# Substitutions in a helical minibinder against FliT

The starting design was an 89-residue minibinder modelled against the bacterial flagellar protein FliT.

Target sequence: MAEHTAEAVLNLLKSWREAICTQVKALQEGNIETLEGFMQQSSKIQLHLQEIFKTSPRVLRDRQIAGLLRELHQDQGSIIEYLKGQTDELAREIATLRRNRTSLGGYKKKKDPSPRFMSKRT

Starting binder sequence: KRRRRRFFFEPGRRRRRRSVRRKERILLSLIKANKAFNAILRALIEVDEEDDDDDDPDDDDDDDEKIEAALQKAFKIMKENDKAAKKAL

Co-folded model of the target and the binder:
Amino acid sequence: MAEHTAEAVLNLLKSWREAICTQVKALQEGNIETLEGFMQQSSKIQLHLQEIFKTSPRVLRDRQIAGLLRELHQDQGSIIEYLKGQTDELAREIATLRRNRTSLGGYKKKKDPSPRFMSKRT
Amino acid sequence: KRRRRRFFFEPGRRRRRRSVRRKERILLSLIKANKAFNAILRALIEVDEEDDDDDDPDDDDDDDEKIEAALQKAFKIMKENDKAAKKAL
Repeated sequence: MAEHTAEAVLNLLKSWREAICTQVKALQEGNIETLEGFMQQSSKIQLHLQEIFKTSPRVLRDRQIAGLLRELHQDQGSIIEYLKGQTDELAREIATLRRNRTSLGGYKKKKDPSPRFMSKRT
Repeated sequence: KRRRRRFFFEPGRRRRRRSVRRKERILLSLIKANKAFNAILRALIEVDEEDDDDDDPDDDDDDDEKIEAALQKAFKIMKENDKAAKKAL
């Protein structure tokens, strides 16, 4: 009975780890749209774990489960840092797009002596 | 298919900005979700950390209270995350 419950928890934690890996893979491939599915998948796993922990809380003392929880915690920390890095790169991309636009717009308006020559430019 | 129009602002650049801003929102939401998941894992791990060096021969009943306290913390975080996810996005 206790072994069956521990096996169920281990399988759920392994599924959680796979969801984490899928998130990283999707980010690396630029497939942002599948990332919303990660939220649903993770919530389902957490709800199942919650039900098991309500009825069999001592399963948290299982050495394999405790070890896997620590591994997941480390993985989550690494993903948070990776996501922060991706956000920082995106912020630099936005700034670059903004800088390029500012350079074009700022000088084009300044010294043209006549708007009548806009047909030449536009 | 595309017809030559009068010259105006580059539409491809506007479309790219919208895509980049959407991507940014998704990334920020993911950071928030992953931090919340990490807090759940942290609460669950606390059960194991308290037993490593402190040995009480009669601590089985005390362990049950510690386990239940850690689980209540984790369950509270799980409820808050589910509620926030439905509301924020």

The binder's first helix lay along FliT's helices, with Val20 near target Ile94, Asn34 hydrogen-bonded to target Gln23 and Gln76, and Leu44 against target Phe53. Its second helix added Leu71 and Phe75 beside that same phenylalanine, plus salt bridges to target Arg58 and Arg61.

All structures and binding changes here were computed, not measured in the lab. Each design was built from and compared with the reference, the best design up to that point.

## F9E/L44E

F9E/L44E ranked far worse than the starting design, and the model could no longer place the binder reliably. Binder Phe9, in a loop, had made no lasting contact, whereas Leu44 had nestled among target Phe53, Leu60 and Leu69. Burying a carboxylate among such hydrophobic residues is costly, making L44E the likelier cause.

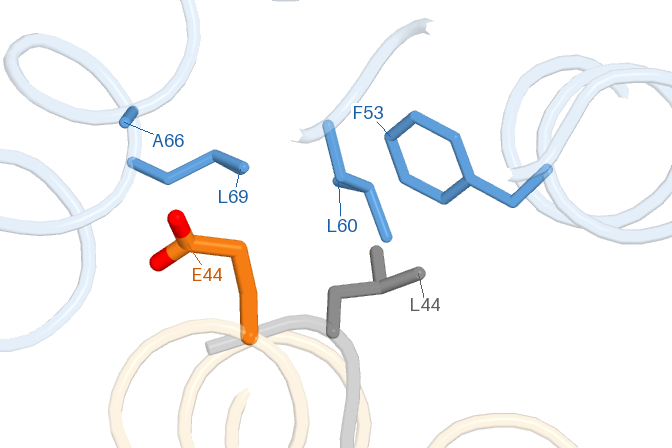
L44E near target Phe53, Leu60 and Leu69, with the old side chain gray, the new one orange and target residues blue. The close-ups each come from a single predicted structure, whose polar contacts are dashed; some don't hold up in repeat predictions, and the text doesn't count them.

## N38T/L44D

The predicted effect of N38T/L44D was strongly negative, with no dependable binding mode. Binder Asn38 had hydrogen-bonded to target His73 and touched Gln76 and Ile80, which a shorter threonine might not reach. Aspartate again put a charge in place of binder Leu44, so either substitution could have done the damage.

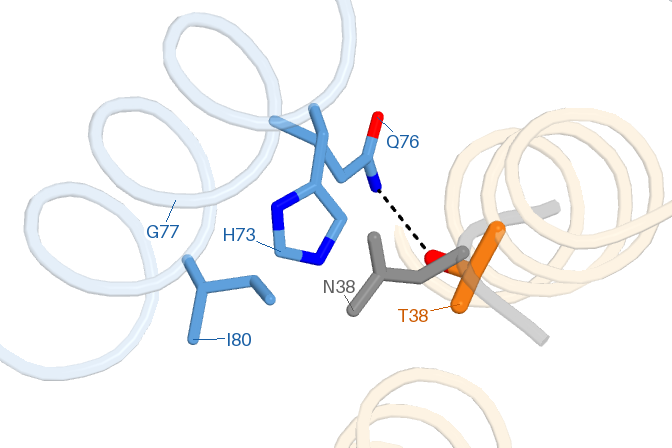
N38T beside target His73, Gln76, Gly77 and Ile80.

## I40K/R42D

I40K/R42D was expected to reduce affinity sharply, and the binder's position became uncertain. Binder Ile40 had only grazed target Gln46, and binder Arg42 had only grazed target His73. Such slight contacts do not explain the result.

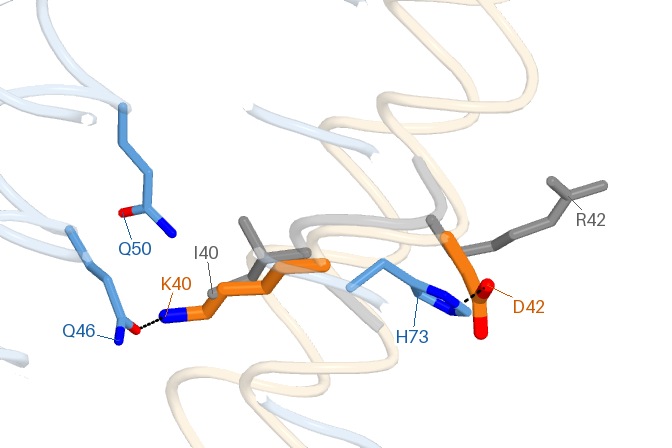
I40K and R42D with target Gln46, Gln50 and His73.

## L41F/L44A/I45L

L41F/L44A/I45L was predicted to be highly deleterious and gave no reliable complex. Binder Leu41 had sat among target Trp16, Leu69, Leu72, His73 and Gln76, with binder Leu44 and Ile45 sharing the contact to Leu69. All three replacements were nonpolar, so shape probably mattered: phenylalanine added bulk, alanine removed it, and leucine moved a branch.

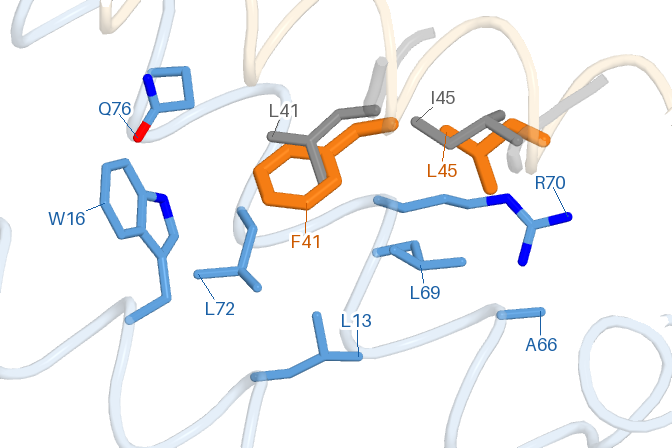
L41F and I45L near target Trp16, Leu69, Arg70 and Leu72.

## L27Q/L41E

L27Q/L41E ranked far below the reference, without a convincing docked arrangement. Binder Leu27 had rested against target Gln86 and Leu90, and glutamine made that position polar. Glutamate at binder position 41 would have faced target Trp16, Leu69 and Leu72, plausibly the greater penalty because they offer nothing to offset its charge.

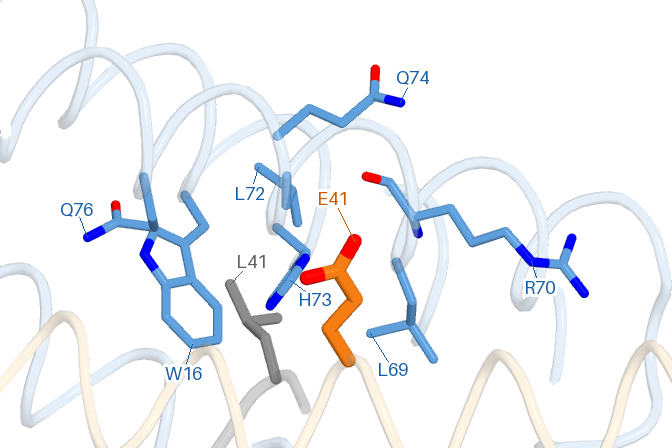
L41E, laid onto the reference pose, among target Trp16, Leu69, Leu72 and His73.

## D48S/D64E

D48S/D64E was predicted to be neutral, leaving the starting design as the reference. Binder Ser48 lost the aspartate's salt bridge to target Arg70 and merely brushed Leu60, Arg61 and Ala66. Binder Glu64 touched target Pro57 instead of pairing with Arg58. Both bridges seemed dispensable, perhaps because water competes well for charges at an interface's edge.

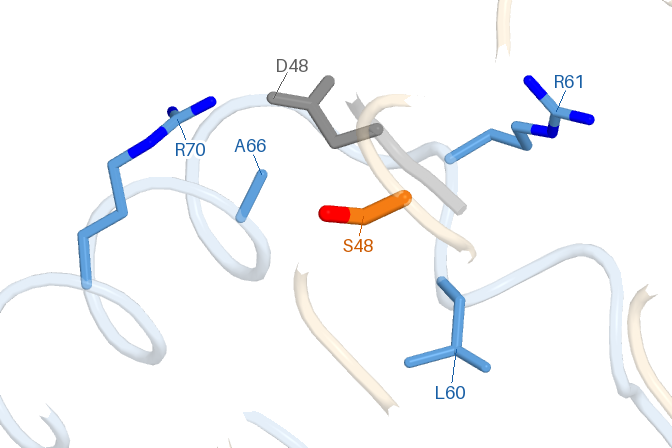
D48S near target Leu60, Arg61, Ala66 and Arg70.

## R21E/D82R

R21E/D82R was expected to enhance affinity and became the reference. Neither original residue had held a steady contact with FliT. Binder Glu21 now lay against target Ile94 and formed a salt bridge with Arg98, while binder Arg82 reached target Leu47. Nearby on the binder, Glu24, Leu27 and Leu28 picked up target Ile94, Ile32 and Thr87, respectively.

An acid suits the neighbourhood of target Arg98, and arginine's long stem can cover a leucine. Either charge reversal may have supplied the gain.

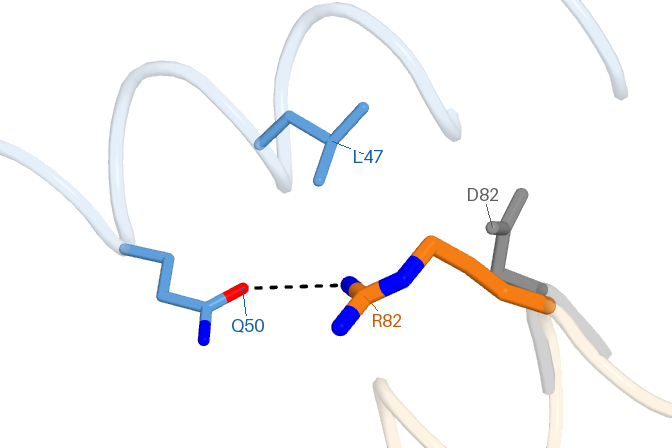
D82R beside target Leu47 and Gln50.

## N38Q/L44A/I45Y

For N38Q/L44A/I45Y, the predicted effect was severely negative, and no trustworthy pose emerged. Binder Asn38 had met target His73, Gln76 and Ile80, and glutamine lengthened it. Alanine likely left a gap where binder Leu44 had touched target Phe53, Leu60 and Leu69. Tyrosine may have crowded the spot that binder Ile45 had occupied by target Leu69, Arg70 and His73.

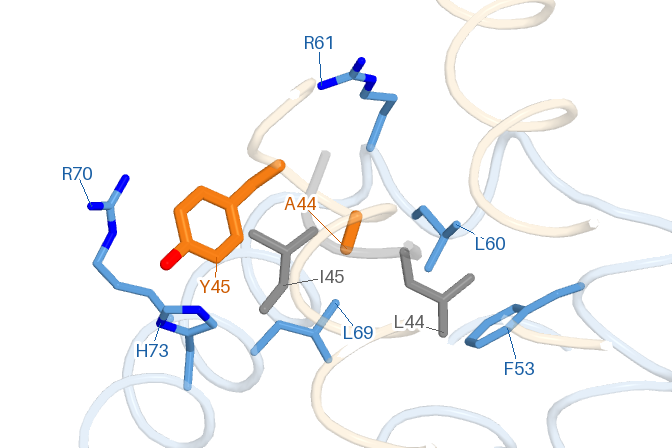
I45Y and L44A with target Phe53, Leu60, Leu69, Arg70 and His73.

## I40F/D64N/L89H

I40F/D64N/L89H ranked about level with the reference and was not kept. Binder Phe40 lost the isoleucine's faint contact with target Gln46, and binder position 89 had no steady partner before or after. Binder Asn64 still touched target Arg58 but could not form a salt bridge, again suggesting that this ion pair contributed little.

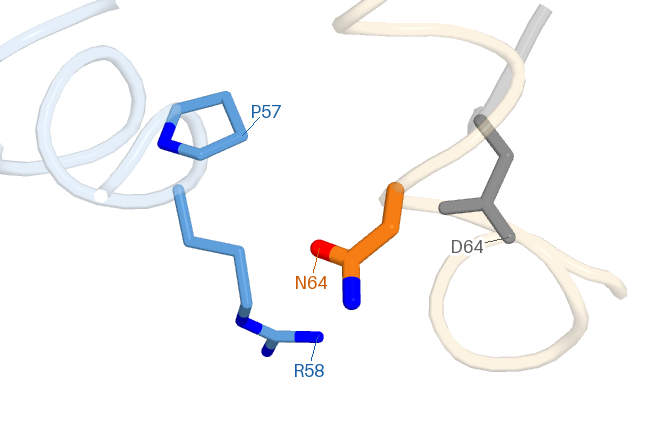
D64N near target Pro57 and Arg58, with the old binder laid onto the new pose.

## K23F/D63W

K23F/D63W was predicted to be deleterious and was dropped. Binder Phe23 kept the lysine's contact with target Ile32 and added Leu35 and Leu90. Binder Trp63 leaned on target Arg58 and Arg61, giving up the aspartate's salt bridge to the latter.

Other contacts shifted both ways: binder Arg22 gained a bridge to target Glu36, but binder Leu27 left target Ile32. The lost bridge at position 63, or repacking around the rings, may have outweighed the additions.

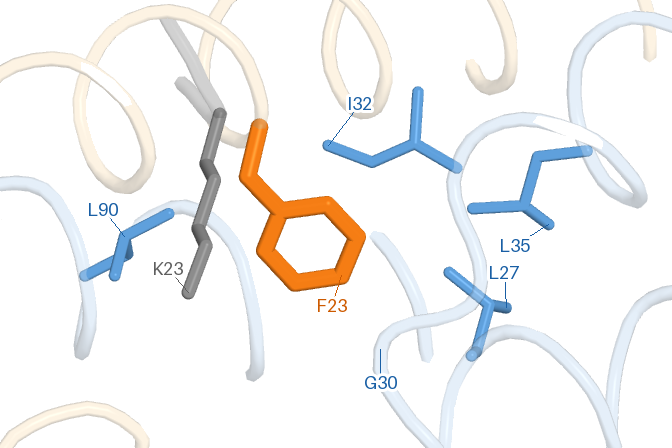
K23F among target Leu27, Ile32, Leu35 and Leu90.

## I40M/L41V

I40M/L41V ranked worse, so the reference stood. Binder Met40 made fuller contact with target Gln46 than isoleucine had. Binder Val41, however, touched only target Leu69 and His73, losing the leucine's reach to Trp16, Leu72 and Gln76. Valine was probably too short for this pocket, and it also favors helices less than leucine does.

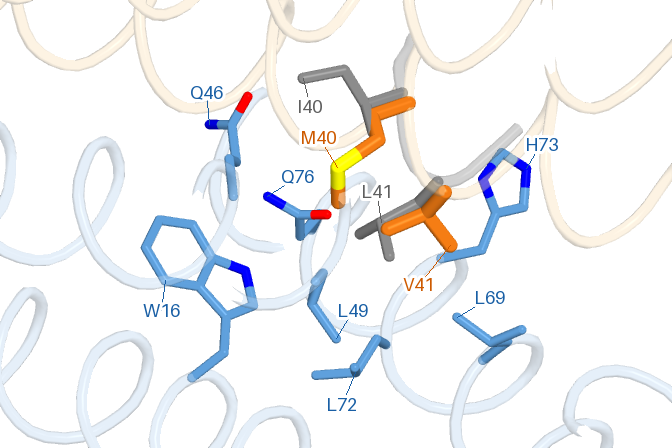
L41V and I40M with target Trp16, Gln46, Leu69, Leu72 and His73.

## R17L/N38K

The predicted effect of R17L/N38K was positive, and both substitutions were carried forward. Binder Arg17 had touched target Leu97 while sitting close to the like-charged Arg98. Leucine removed that apparent repulsion and settled against target Ile94, Leu97 and the side chain of Arg98.

Binder Lys38 retained the asparagine's contacts with target His73, Gln76 and Ile80 and extended to Gly77, where the absent side chain leaves room. Binder Lys23 also met target Leu90. Each substitution's share of the gain remained unknown.

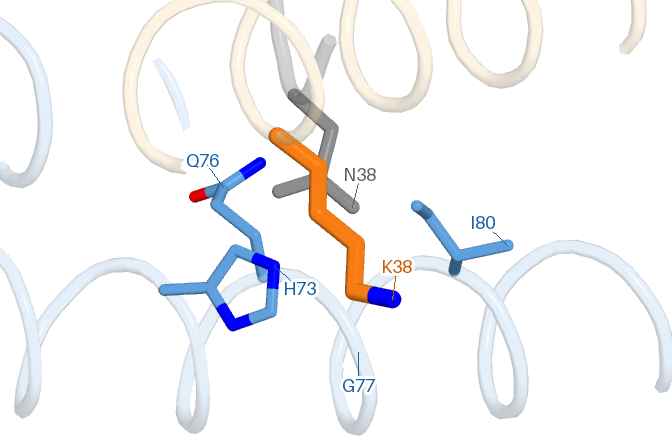
N38K alongside target His73, Gln76, Gly77 and Ile80.

## L27Y/K35R

L27Y/K35R was expected to leave affinity essentially unchanged and was set aside. Binder Tyr27 kept the leucine's contacts with target Leu27, Gln86 and Leu90, trading Thr87 for Leu83, so the site appeared to have room for a ring. Binder Arg35, like the lysine before it, touched target Ile80 and held a positive charge near Lys84.

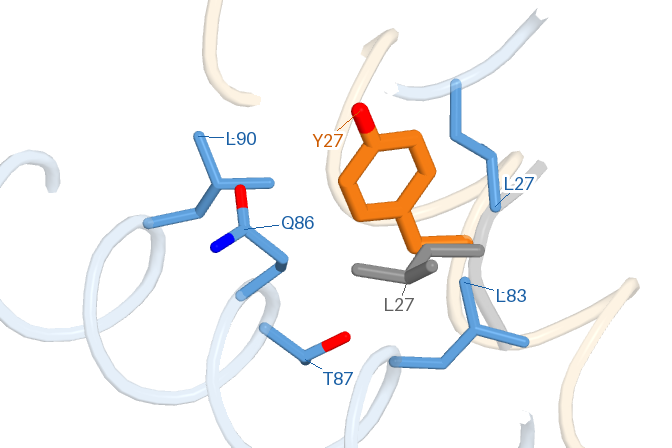
L27Y among target Leu27, Leu83, Gln86, Thr87 and Leu90.

## K35Q/F37A/E49D

K35Q/F37A/E49D was predicted to be beneficial and replaced the reference. Binder Gln35 kept the contact with target Ile80 while removing the like charge near Lys84, which arginine had preserved. Binder Ala37 still touched target Trp16 and Gln76 but lost the phenylalanine's contact with Ile20. In the binder's loop, Asp49 skimmed target Arg70, where glutamate had made no steady contact.

Binder Asn34 gained a hydrogen bond to target Gln23 and a contact with Ile79, although a few outlying contacts disappeared. Charge relief may have helped, as may a better-seated helix once the ring was gone.

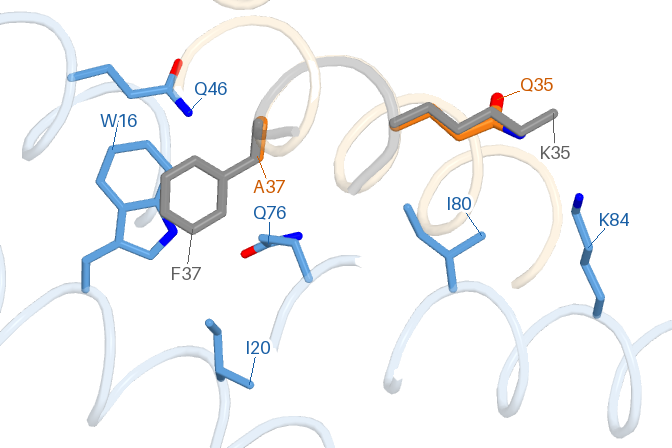
F37A and K35Q with target Trp16, Ile20, Gln76, Ile80 and Lys84.

## I31W/L41Y/A85Y

I31W/L41Y/A85Y was expected to reduce affinity and was not adopted. Binder Trp31 added target Ile80 to its existing partners, Leu83 and Lys84. Binder Tyr41 added target Gln76 to the leucine's contacts, and binder Tyr85 pressed against target Met39 and Ser42, where alanine had hardly reached FliT.

Yet binder Asn34 lost its hydrogen bond to target Gln23, and binder Leu30 lost target Phe38. The larger rings may have nudged the helix out of its preferred seat.

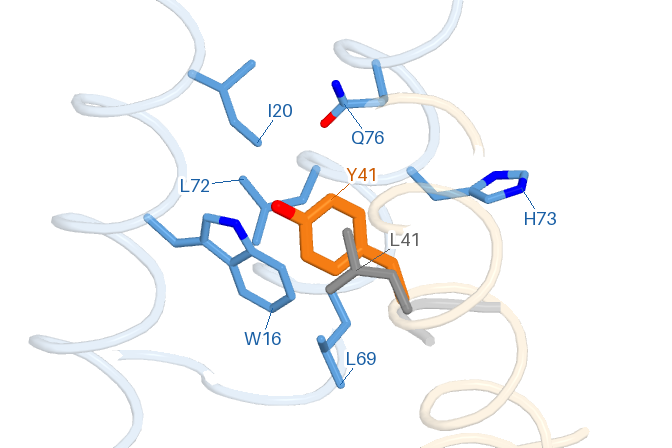
L41Y among target Trp16, Ile20, Leu69, Leu72, His73 and Gln76.

## V20R/E24L

The predicted effect of V20R/E24L was negligible, and the reference was retained. Binder Arg20 kept the valine's contacts with target Leu90 and Ile94 and formed a salt bridge with Glu93. Binder Leu24 added target Thr87 to the glutamate's partners, Leu90 and Ile94. Meanwhile, binder Arg16 lost its own bridge to target Glu93, and binder Leu28 lost target Thr87, so the new contacts seemed largely to replace old ones.

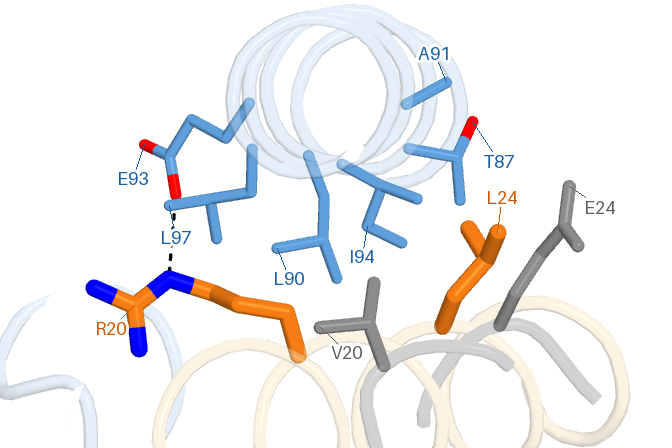
V20R and E24L near target Thr87, Leu90, Glu93 and Ile94.

## The best design

The best design carried R17L/R21E/K35Q/F37A/N38K/E49D/D82R. It ranked far better than the start, with a confidently predicted interface.

Final binder sequence: KRRRRRFFFEPGRRRRLRSVERKERILLSLIKANQAAKAILRALIEVDDEDDDDDDPDDDDDDDEKIEAALQKAFKIMKENRKAAKKAL

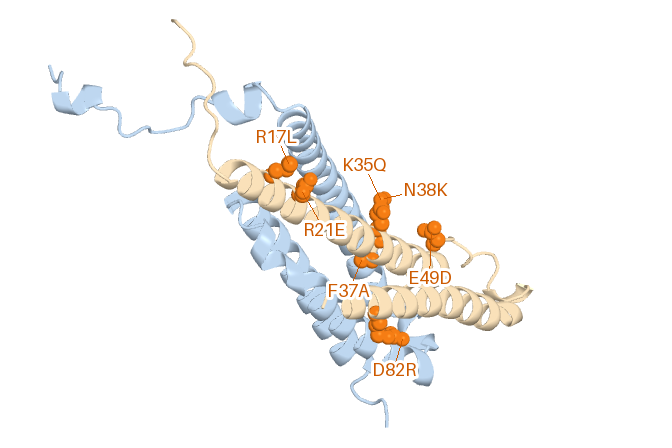
The final complex, with FliT pale blue, the binder pale orange and side chains that differ from the start as orange spheres.

## What FliT wants from a binder

The predictions favored leucines at binder positions 41 and 44, facing the hydrophobic surface of target Trp16, Phe53, Leu60, Leu69 and Leu72. Every design that changed either ranked worse or far worse, though always with other substitutions present. Binder Ile45, Leu71 and Phe75 extended this patch, while Leu27, Leu30 and Ile31 continued the nonpolar stripe toward target Leu83 and Leu90. Binder Asn34, never varied, supplied hydrogen bonds to target Gln23 and Gln76.

Near target Arg98 and Lys84, the predictions favored removing the binder's positive charges, using leucine at 17, glutamate at 21 and glutamine at 35. The improved designs also carried a small alanine at 37 and long side chains at 38 and 82, though none was tested alone. The binder's salt bridges from positions 48 and 64 appeared optional.

The predictions argued against charging, shrinking or enlarging the two central leucines, and against the I40K/R42D pair. Extra aromatic bulk was sometimes tolerated, but no design that added a ring ranked better.